# Side-chain swaps in a minibinder against CheW

The target is CheW from Spirochaetota, a coupling protein that links chemoreceptors to the kinase CheA in bacterial chemotaxis.

Target sequence: MAKQFVTFLMSDELYGIDIFNTQEIIRLPDLTPIPNSLEYVEGIINLRGNIIPVINLEKKFHMVSGMKNKREIIIIRAFNSLLGIIVNKVFRVIQVEESEIAQPPSILSGIEEEYIKGVTRIDDNSKVVILLDIEKMFFEEEVKNLQKMGG

Starting minibinder, 90 residues: MKKELSVSLEDNGVKVKDLRKFLKGHEAFKNLEDYQELIDEIPDDATEIFFTEKGSFFIITDDGVSAFHIENPEEFLKDLKEFIEKSKKQ

In silico complex, binder last:
Amino acid sequence: MAKQFVTFLMSDELYGIDIFNTQEIIRLPDLTPIPNSLEYVEGIINLRGNIIPVINLEKKFHMVSGMKNKREIIIIRAFNSLLGIIVNKVFRVIQVEESEIAQPPSILSGIEEEYIKGVTRIDDNSKVVILLDIEKMFFEEEVKNLQKMGG
Amino acid sequence: MKKELSVSLEDNGVKVKDLRKFLKGHEAFKNLEDYQELIDEIPDDATEIFFTEKGSFFIITDDGVSAFHIENPEEFLKDLKEFIEKSKKQ
Repeated sequence: MAKQFVTFLMSDELYGIDIFNTQEIIRLPDLTPIPNSLEYVEGIINLRGNIIPVINLEKKFHMVSGMKNKREIIIIRAFNSLLGIIVNKVFRVIQVEESEIAQPPSILSGIEEEYIKGVTRIDDNSKVVILLDIEKMFFEEEVKNLQKMGG
Repeated sequence: MKKELSVSLEDNGVKVKDLRKFLKGHEAFKNLEDYQELIDEIPDDATEIFFTEKGSFFIITDDGVSAFHIENPEEFLKDLKEFIEKSKKQ
């Protein structure tokens, strides 16, 4: 069964999120900072009346991060809540057969193994895409607490 | 039985300029200035649209993706299907 992923650039690598977890894609607006927030929360936005926390995955994955090249936010659905994922650039939708998803090598990307669905290759195997598992990257209680910060 | 729609624009005779006009005039978008700007920026080389039952509408190009949230997905899907059928008859 083929699955579709929205791909994006982050820390010079390609990542993918299941298209069914993606609500919309917006340009990066001014963020409202939250005092005493979690390290990986860059702030909040007001999107048509919805207060949405904006998450920096580089910080959540304990990578070196900066805001310099951040251009877009992917609005995702997680545990019946909305979160924003700040990214450098959204690329394409790709279609991947389950048989084309390989297990990631341990510590390949420095990301916790449980956060990764797998890896796949595109463009005649010239590009590697790291497929993320939204439901495993966040705990339900974590998402509830993030929403409380915004409200 | 899925309430999803995946459509090749070329295969269904959909011109991107007509798609932009349909979207800009639709109740889901006509009063949302941010979306009006994003619709105007849809490239002429868009190849595919994809709509999900959760109300996400994607416009896919070779080098990018636009994605919009639809508050009333059942109504939008009906109107989208009518638009595509009209385009096929052209």

The site on CheW is mostly β-strand, including Q4, V6, Q23 to I25, R27, R77 and K89 to V93. Helical I19 and F20 and loop residues T22 and R48 complete it. Every structure and binding effect described here is computed, not measured. Each mutant is compared with the parent sequence, meaning the best design so far.

## A67Y

With A67Y present, the binder's hold on CheW is predicted to loosen greatly. Binder A67, in strand 4, rests against target E24 and I25 and forms a backbone hydrogen bond with I25. The mutant has no reliable docked structure. Paired backbones lie close together, so a tyrosine ring may not fit.

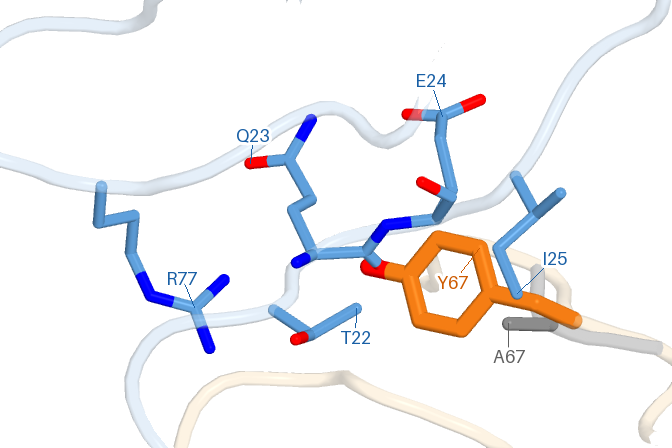
A67Y overlaid on the parent's pose near target T22 to I25 and R77, with the old side chain gray, the new one orange and target residues blue. Only one of the repeated predictions is pictured each time, with dashes for its possible hydrogen bonds; only those that persist from model to model count as bonds in the text.

## A67N

A67N is expected to make a far poorer binder than the parent sequence. Asparagine is much smaller than tyrosine, yet this complex is also uncertain. The space beside target E24 and I25 may admit little more than a methyl group.

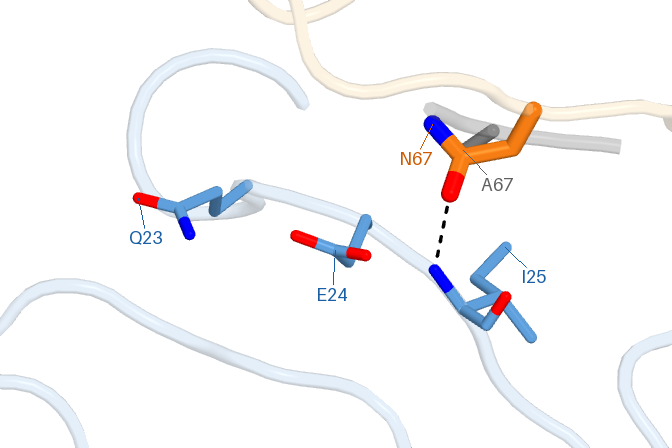
A67N with target Q23, E24 and I25.

## E41D

E41D merits a look because it leaves predicted binding about the same. Binder E41, in helix 2, forms a salt bridge with target R27, which the shorter aspartate only grazes. The bridge seems to contribute little.

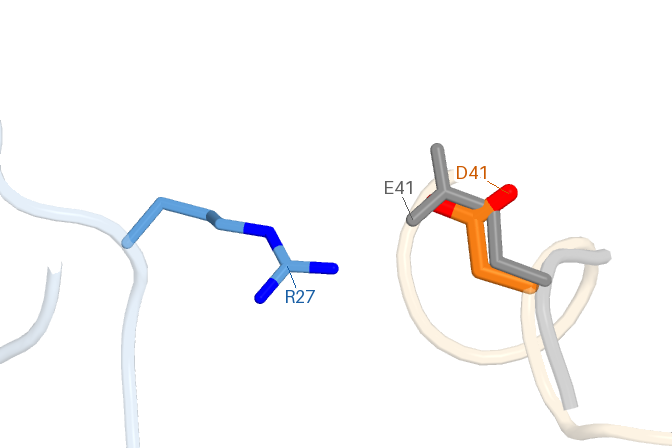
E41D with target R27.

## Y35A+A67E

Given Y35A+A67E, the modelled grip weakens sharply. Binder Y35, in helix 2, hydrogen-bonds to target E24 and R48, which alanine's side chain cannot do, while E67 brings bulk and negative charge beside target E24. No dependable pose emerges, and either swap could be responsible.

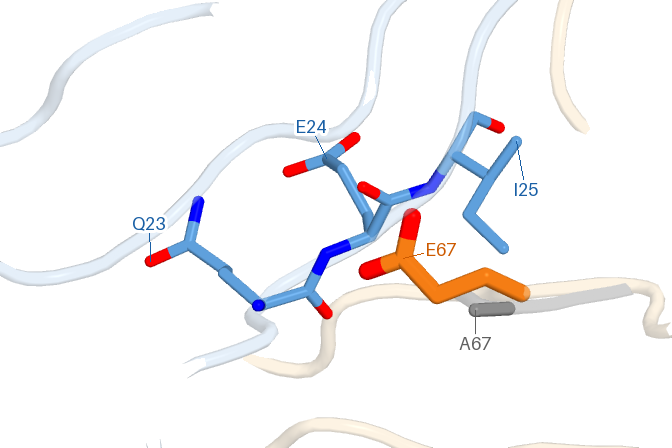
A67E overlaid on the parent's pose near target Q23, E24 and I25.

## L38A+A67Q

L38A+A67Q is predicted to bind far less well than the parent sequence. Binder L38, in helix 2, only brushes target I25 and R27. The mutant cannot be placed with confidence, and the earlier single swaps make crowding at binder position 67 the likelier cause.

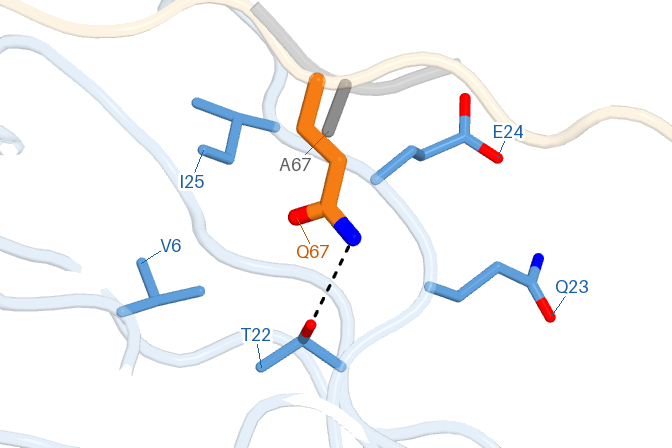
A67Q with target V6 and T22 to I25.

## D62E+G64V

D62E+G64V is of interest because it severely impairs predicted binding. Binder D62, in a loop, skims target R92, and G64, in strand 4, shares a backbone hydrogen bond with target F91. The mutant's placement is unresolved. Valine's branching next to the backbone may disturb that pairing, but the swap is not isolated.

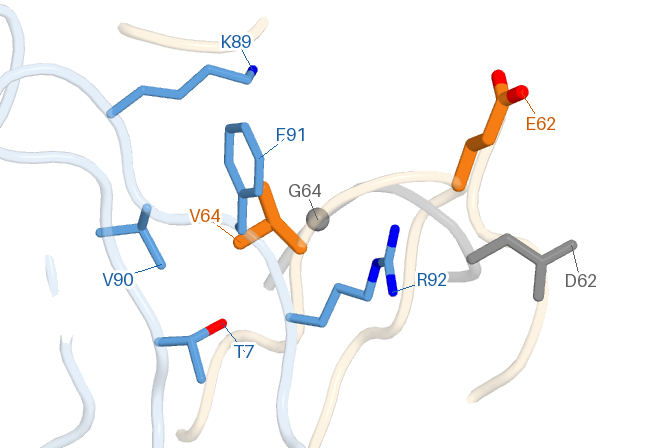
D62E+G64V overlaid on the parent's pose near target T7 and K89 to R92.

## I60N

With I60N, the hold is predicted to tighten greatly. Binder I60, in strand 3, leans on target V93. Asparagine keeps that contact, reaches target R92 and hydrogen-bonds to the V93 backbone. Its amide plausibly satisfies an exposed strand edge in a way that a hydrocarbon cannot.

Nearby, binder F50 shifts from target I19 to V93, and binder T52 moves from target F20 to I19 as K54 takes up F20. This mutant becomes the parent sequence.

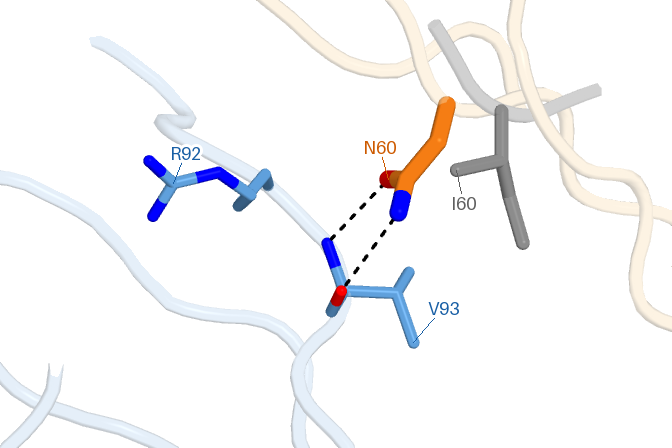
I60N with target R92 and V93.

## S6N

S6N is expected to be on par with the parent sequence. Binder S6, in strand 1, lies at the fringe of target Q4 and Q95. Asparagine gains a hydrogen bond to Q95, but at the rim such a bond may merely replace one with water. The swap is not kept.

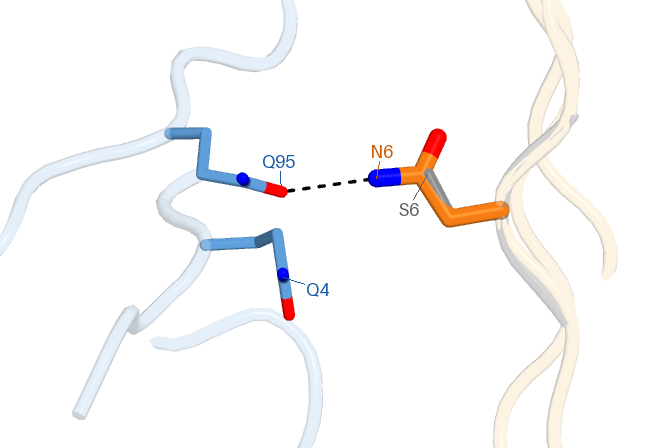
S6N with target Q4 and Q95.

## D62E+G64E

D62E+G64E deserves attention because it hardly moves predicted binding. Binder E62 gains a hydrogen bond through its backbone to target R92. In this parent, G64 only grazes target V90 and F91, and glutamate adds a light touch on R92.

The binder loses its D63 salt bridge to target K89 and the contacts of F58 with target V93 and V65 with target I25, perhaps offsetting the gain. Neither swap is kept, but position 64 can evidently carry a side chain here.

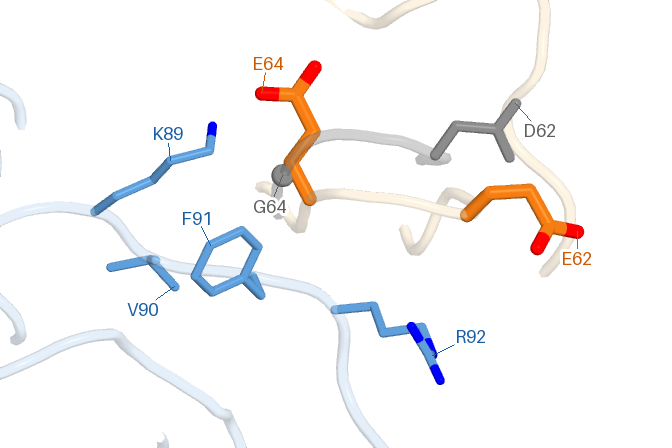
D62E+G64E with target K89 to R92.

## S56D+N60K

Once S56D+N60K is introduced, the computed hold slackens drastically. Binder S56, in strand 3, hydrogen-bonds to target R77 and the backbone of T22 and Q23, while N60 bonds to the target V93 backbone. Both small, neutral side chains become charged, and no trustworthy pose remains. Their effects cannot be separated.

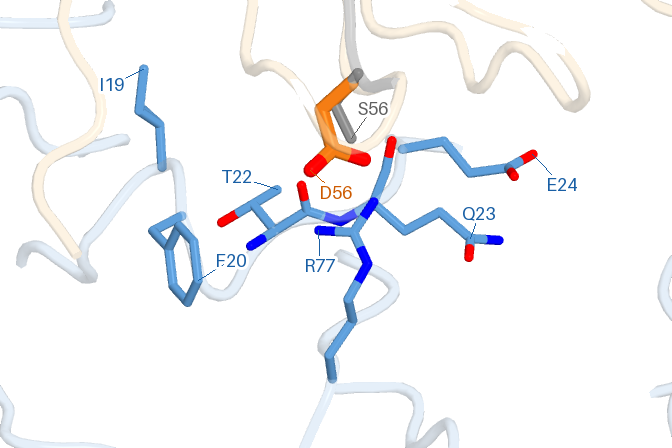
S56D overlaid on the parent's pose near target I19, F20, T22 to E24 and R77.

## L32D+G64E

L32D+G64E is predicted to give a poorer binder than the parent sequence. Binder loop position 32 has no stable target contact before or after, and E64 again skims target V90 to R92. Backbone bonds to target F91 and R92 appear, while the K89 salt bridge and some contact with F20 and V93 go.

G64E was tolerated alongside D62E, so suspicion falls on L32D, although the contacts do not explain the decline.

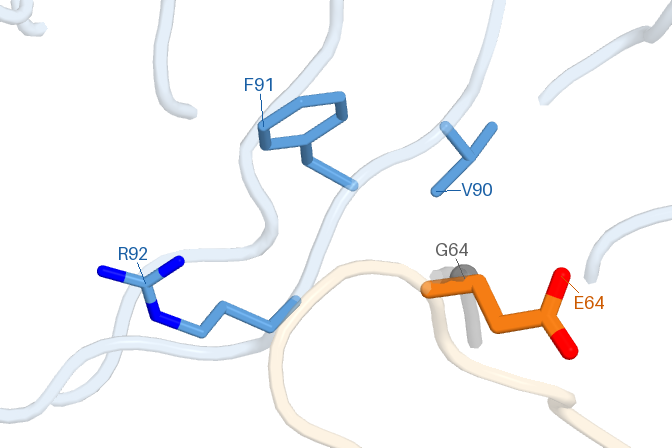
G64E with target V90, F91 and R92.

## F50M+A67Y

F50M+A67Y is instructive because it greatly weakens predicted binding. Binder F50, in strand 2, lies against target Q4 and V93, but the mutant yields no credible complex. A67Y alone had the same effect on the starting design, so little can be inferred about methionine.

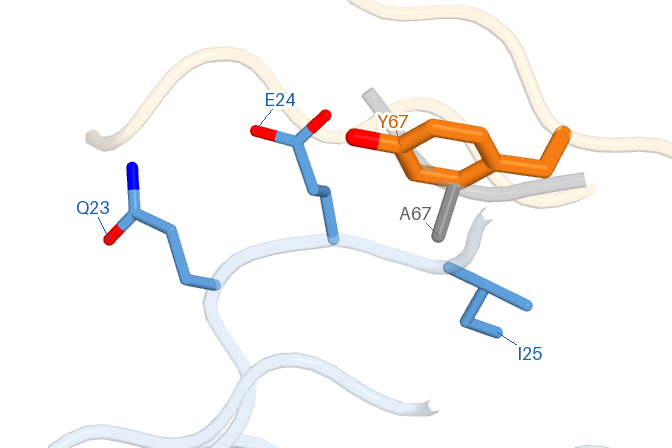
A67Y with target Q23, E24 and I25.

## S56I+F68Y

With S56I+F68Y in place, the hold is expected to loosen greatly. Binder I56 still touches target Q23 but lacks serine's hydrogen bonds to T22, Q23 and R77. Binder K54 also lets go of target F20 and R77, and new contacts with target Q4 and E24 do not compensate.

Binder position 68, in strand 4, only brushes target Q23 and E24 with either ring. The lost serine hydroxyl is therefore the likelier, though unproven, cause.

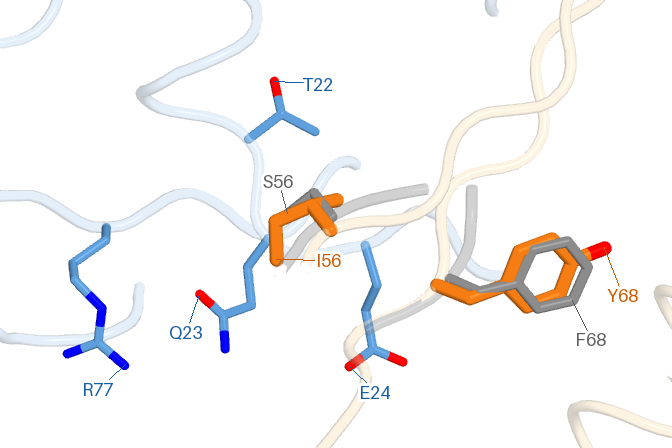
S56I+F68Y with target T22, Q23, E24 and R77.

## N60D+D63Q

N60D+D63Q is computed to be a far weaker binder than the parent sequence. Aspartate resembles asparagine in shape but lacks its hydrogen-bond donor, which may matter at the target V93 backbone. Glutamine at binder loop position 63 removes the charge that pairs with target K89. The docking becomes uncertain, and neither swap can be blamed alone.

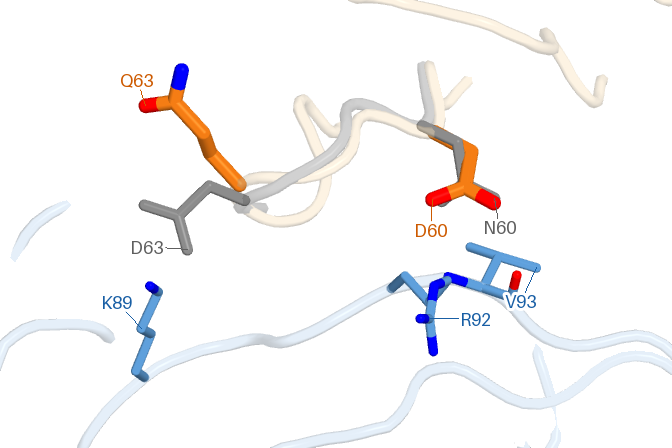
N60D+D63Q overlaid on the parent's pose near target K89, R92 and V93.

## F50I+T61S

F50I+T61S merits a look because it improves predicted binding. Binder I50 keeps phenylalanine's contacts with target Q4 and V93. In strand 3, S61 grazes target F91 and R92, where threonine had no lasting contact. Binder T52 replaces K54 against target F20, and binder F58 leaves target V93.

The smaller side chains may let the surfaces settle together, but the credit belongs to the pair. This mutant becomes the parent sequence.

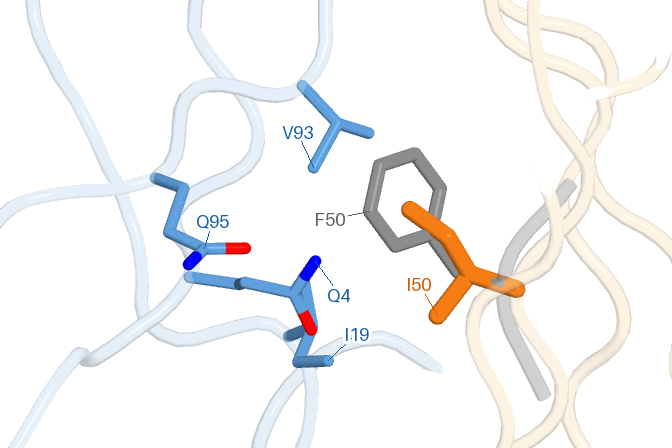
F50I with target Q4, I19, V93 and Q95.

## S56E

Provided S56E is present, the modelled hold loosens. Glutamate stays against target Q23 and forms a salt bridge with target R77, but gives up the bonds to the T22 and Q23 backbone. Binder T52 also loses target I19, and K54 its backbone bond to target R77.

This single swap suggests that a short hydroxyl group reaching the backbone is worth more here than a charge pair, consistent with the S56D and S56I mutants.

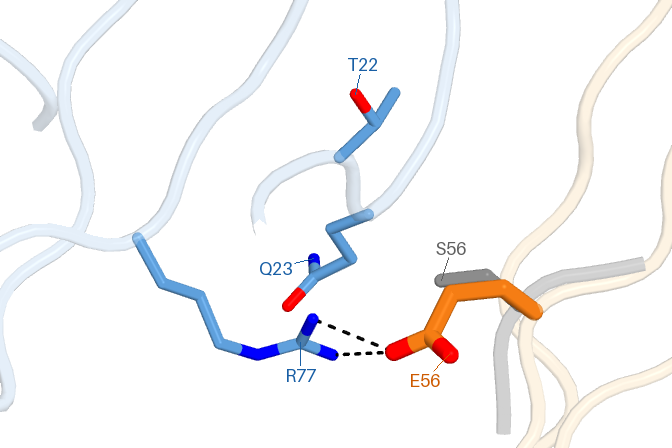
S56E with target T22, Q23 and R77.

## K2M+F58Y

K2M+F58Y is predicted to bind less well than the parent sequence. Binder K2, in a loop, rests on target F20, whereas methionine finds no steady partner. In strand 3, Y58 keeps phenylalanine's contacts with target V6 and I19 and adds hydrogen bonding to T22.

However, binder T52 loses target I19 and F20, and the salt bridge to target K89 disappears. Poorer coverage of the hydrophobic patch may outweigh the new bonding, and either swap could be responsible.

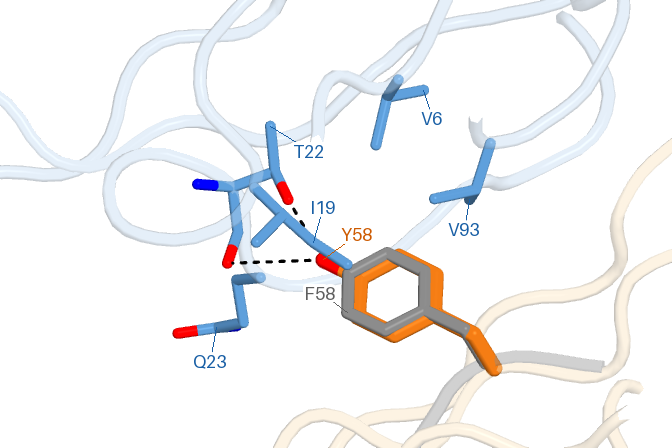
F58Y with target V6, I19, T22, Q23 and V93.

## E27P

E27P is informative because it leaves predicted binding essentially unchanged. This binder loop position has no consistent target contact with either side chain. Binder H69 picks up target E24 without apparent benefit, and the swap is not kept.

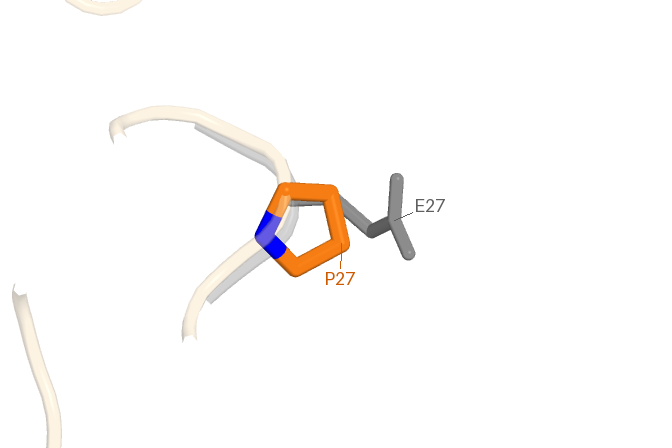
E27P, with no target residue close enough to draw.

## The resulting design

The best design carries F50I+I60N+T61S. It has a confidently modelled interface and is predicted to bind far better than the starting design.

Final sequence: MKKELSVSLEDNGVKVKDLRKFLKGHEAFKNLEDYQELIDEIPDDATEIIFTEKGSFFINSDDGVSAFHIENPEEFLKDLKEFIEKSKKQ

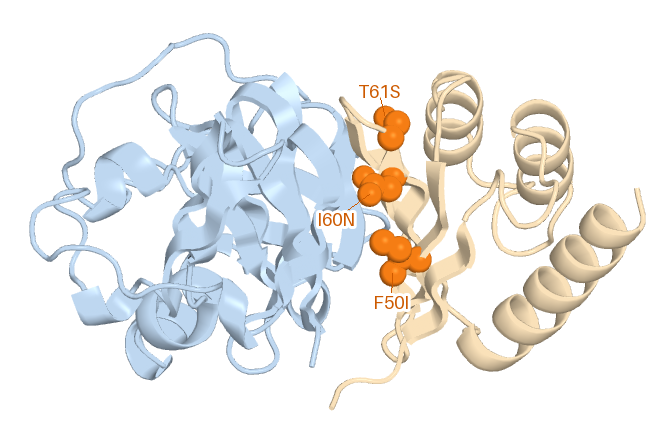
The final complex, with the target pale blue, the binder pale orange and side chains that differ from the start as orange spheres.

## What CheW wants from a binder

The predictions favor a binder that satisfies CheW's exposed backbone with compact residues. Binder A67 and G64 pair with target I25 and F91, S56 bonds to the T22 and Q23 backbone, and N60 bonds to that of V93. Alanine suits position 67, a small hydroxyl suits 56, and a neutral amide suits 60.

Around these anchors, the favored design covers target V6, I19, F20, V90 and V93 with binder I50, T52, F58 and V65. Isoleucine at 50 and serine at 61 are supported only as a pair.

The predictions argue against enlarging position 67 or replacing S56. Evidence against charge at 60, valine at 64 and tyrosine at 58 comes only from double swaps. Extra polar contacts bring no automatic reward: the bond to target Q95 and the salt bridge to target R27 make little difference to computed binding.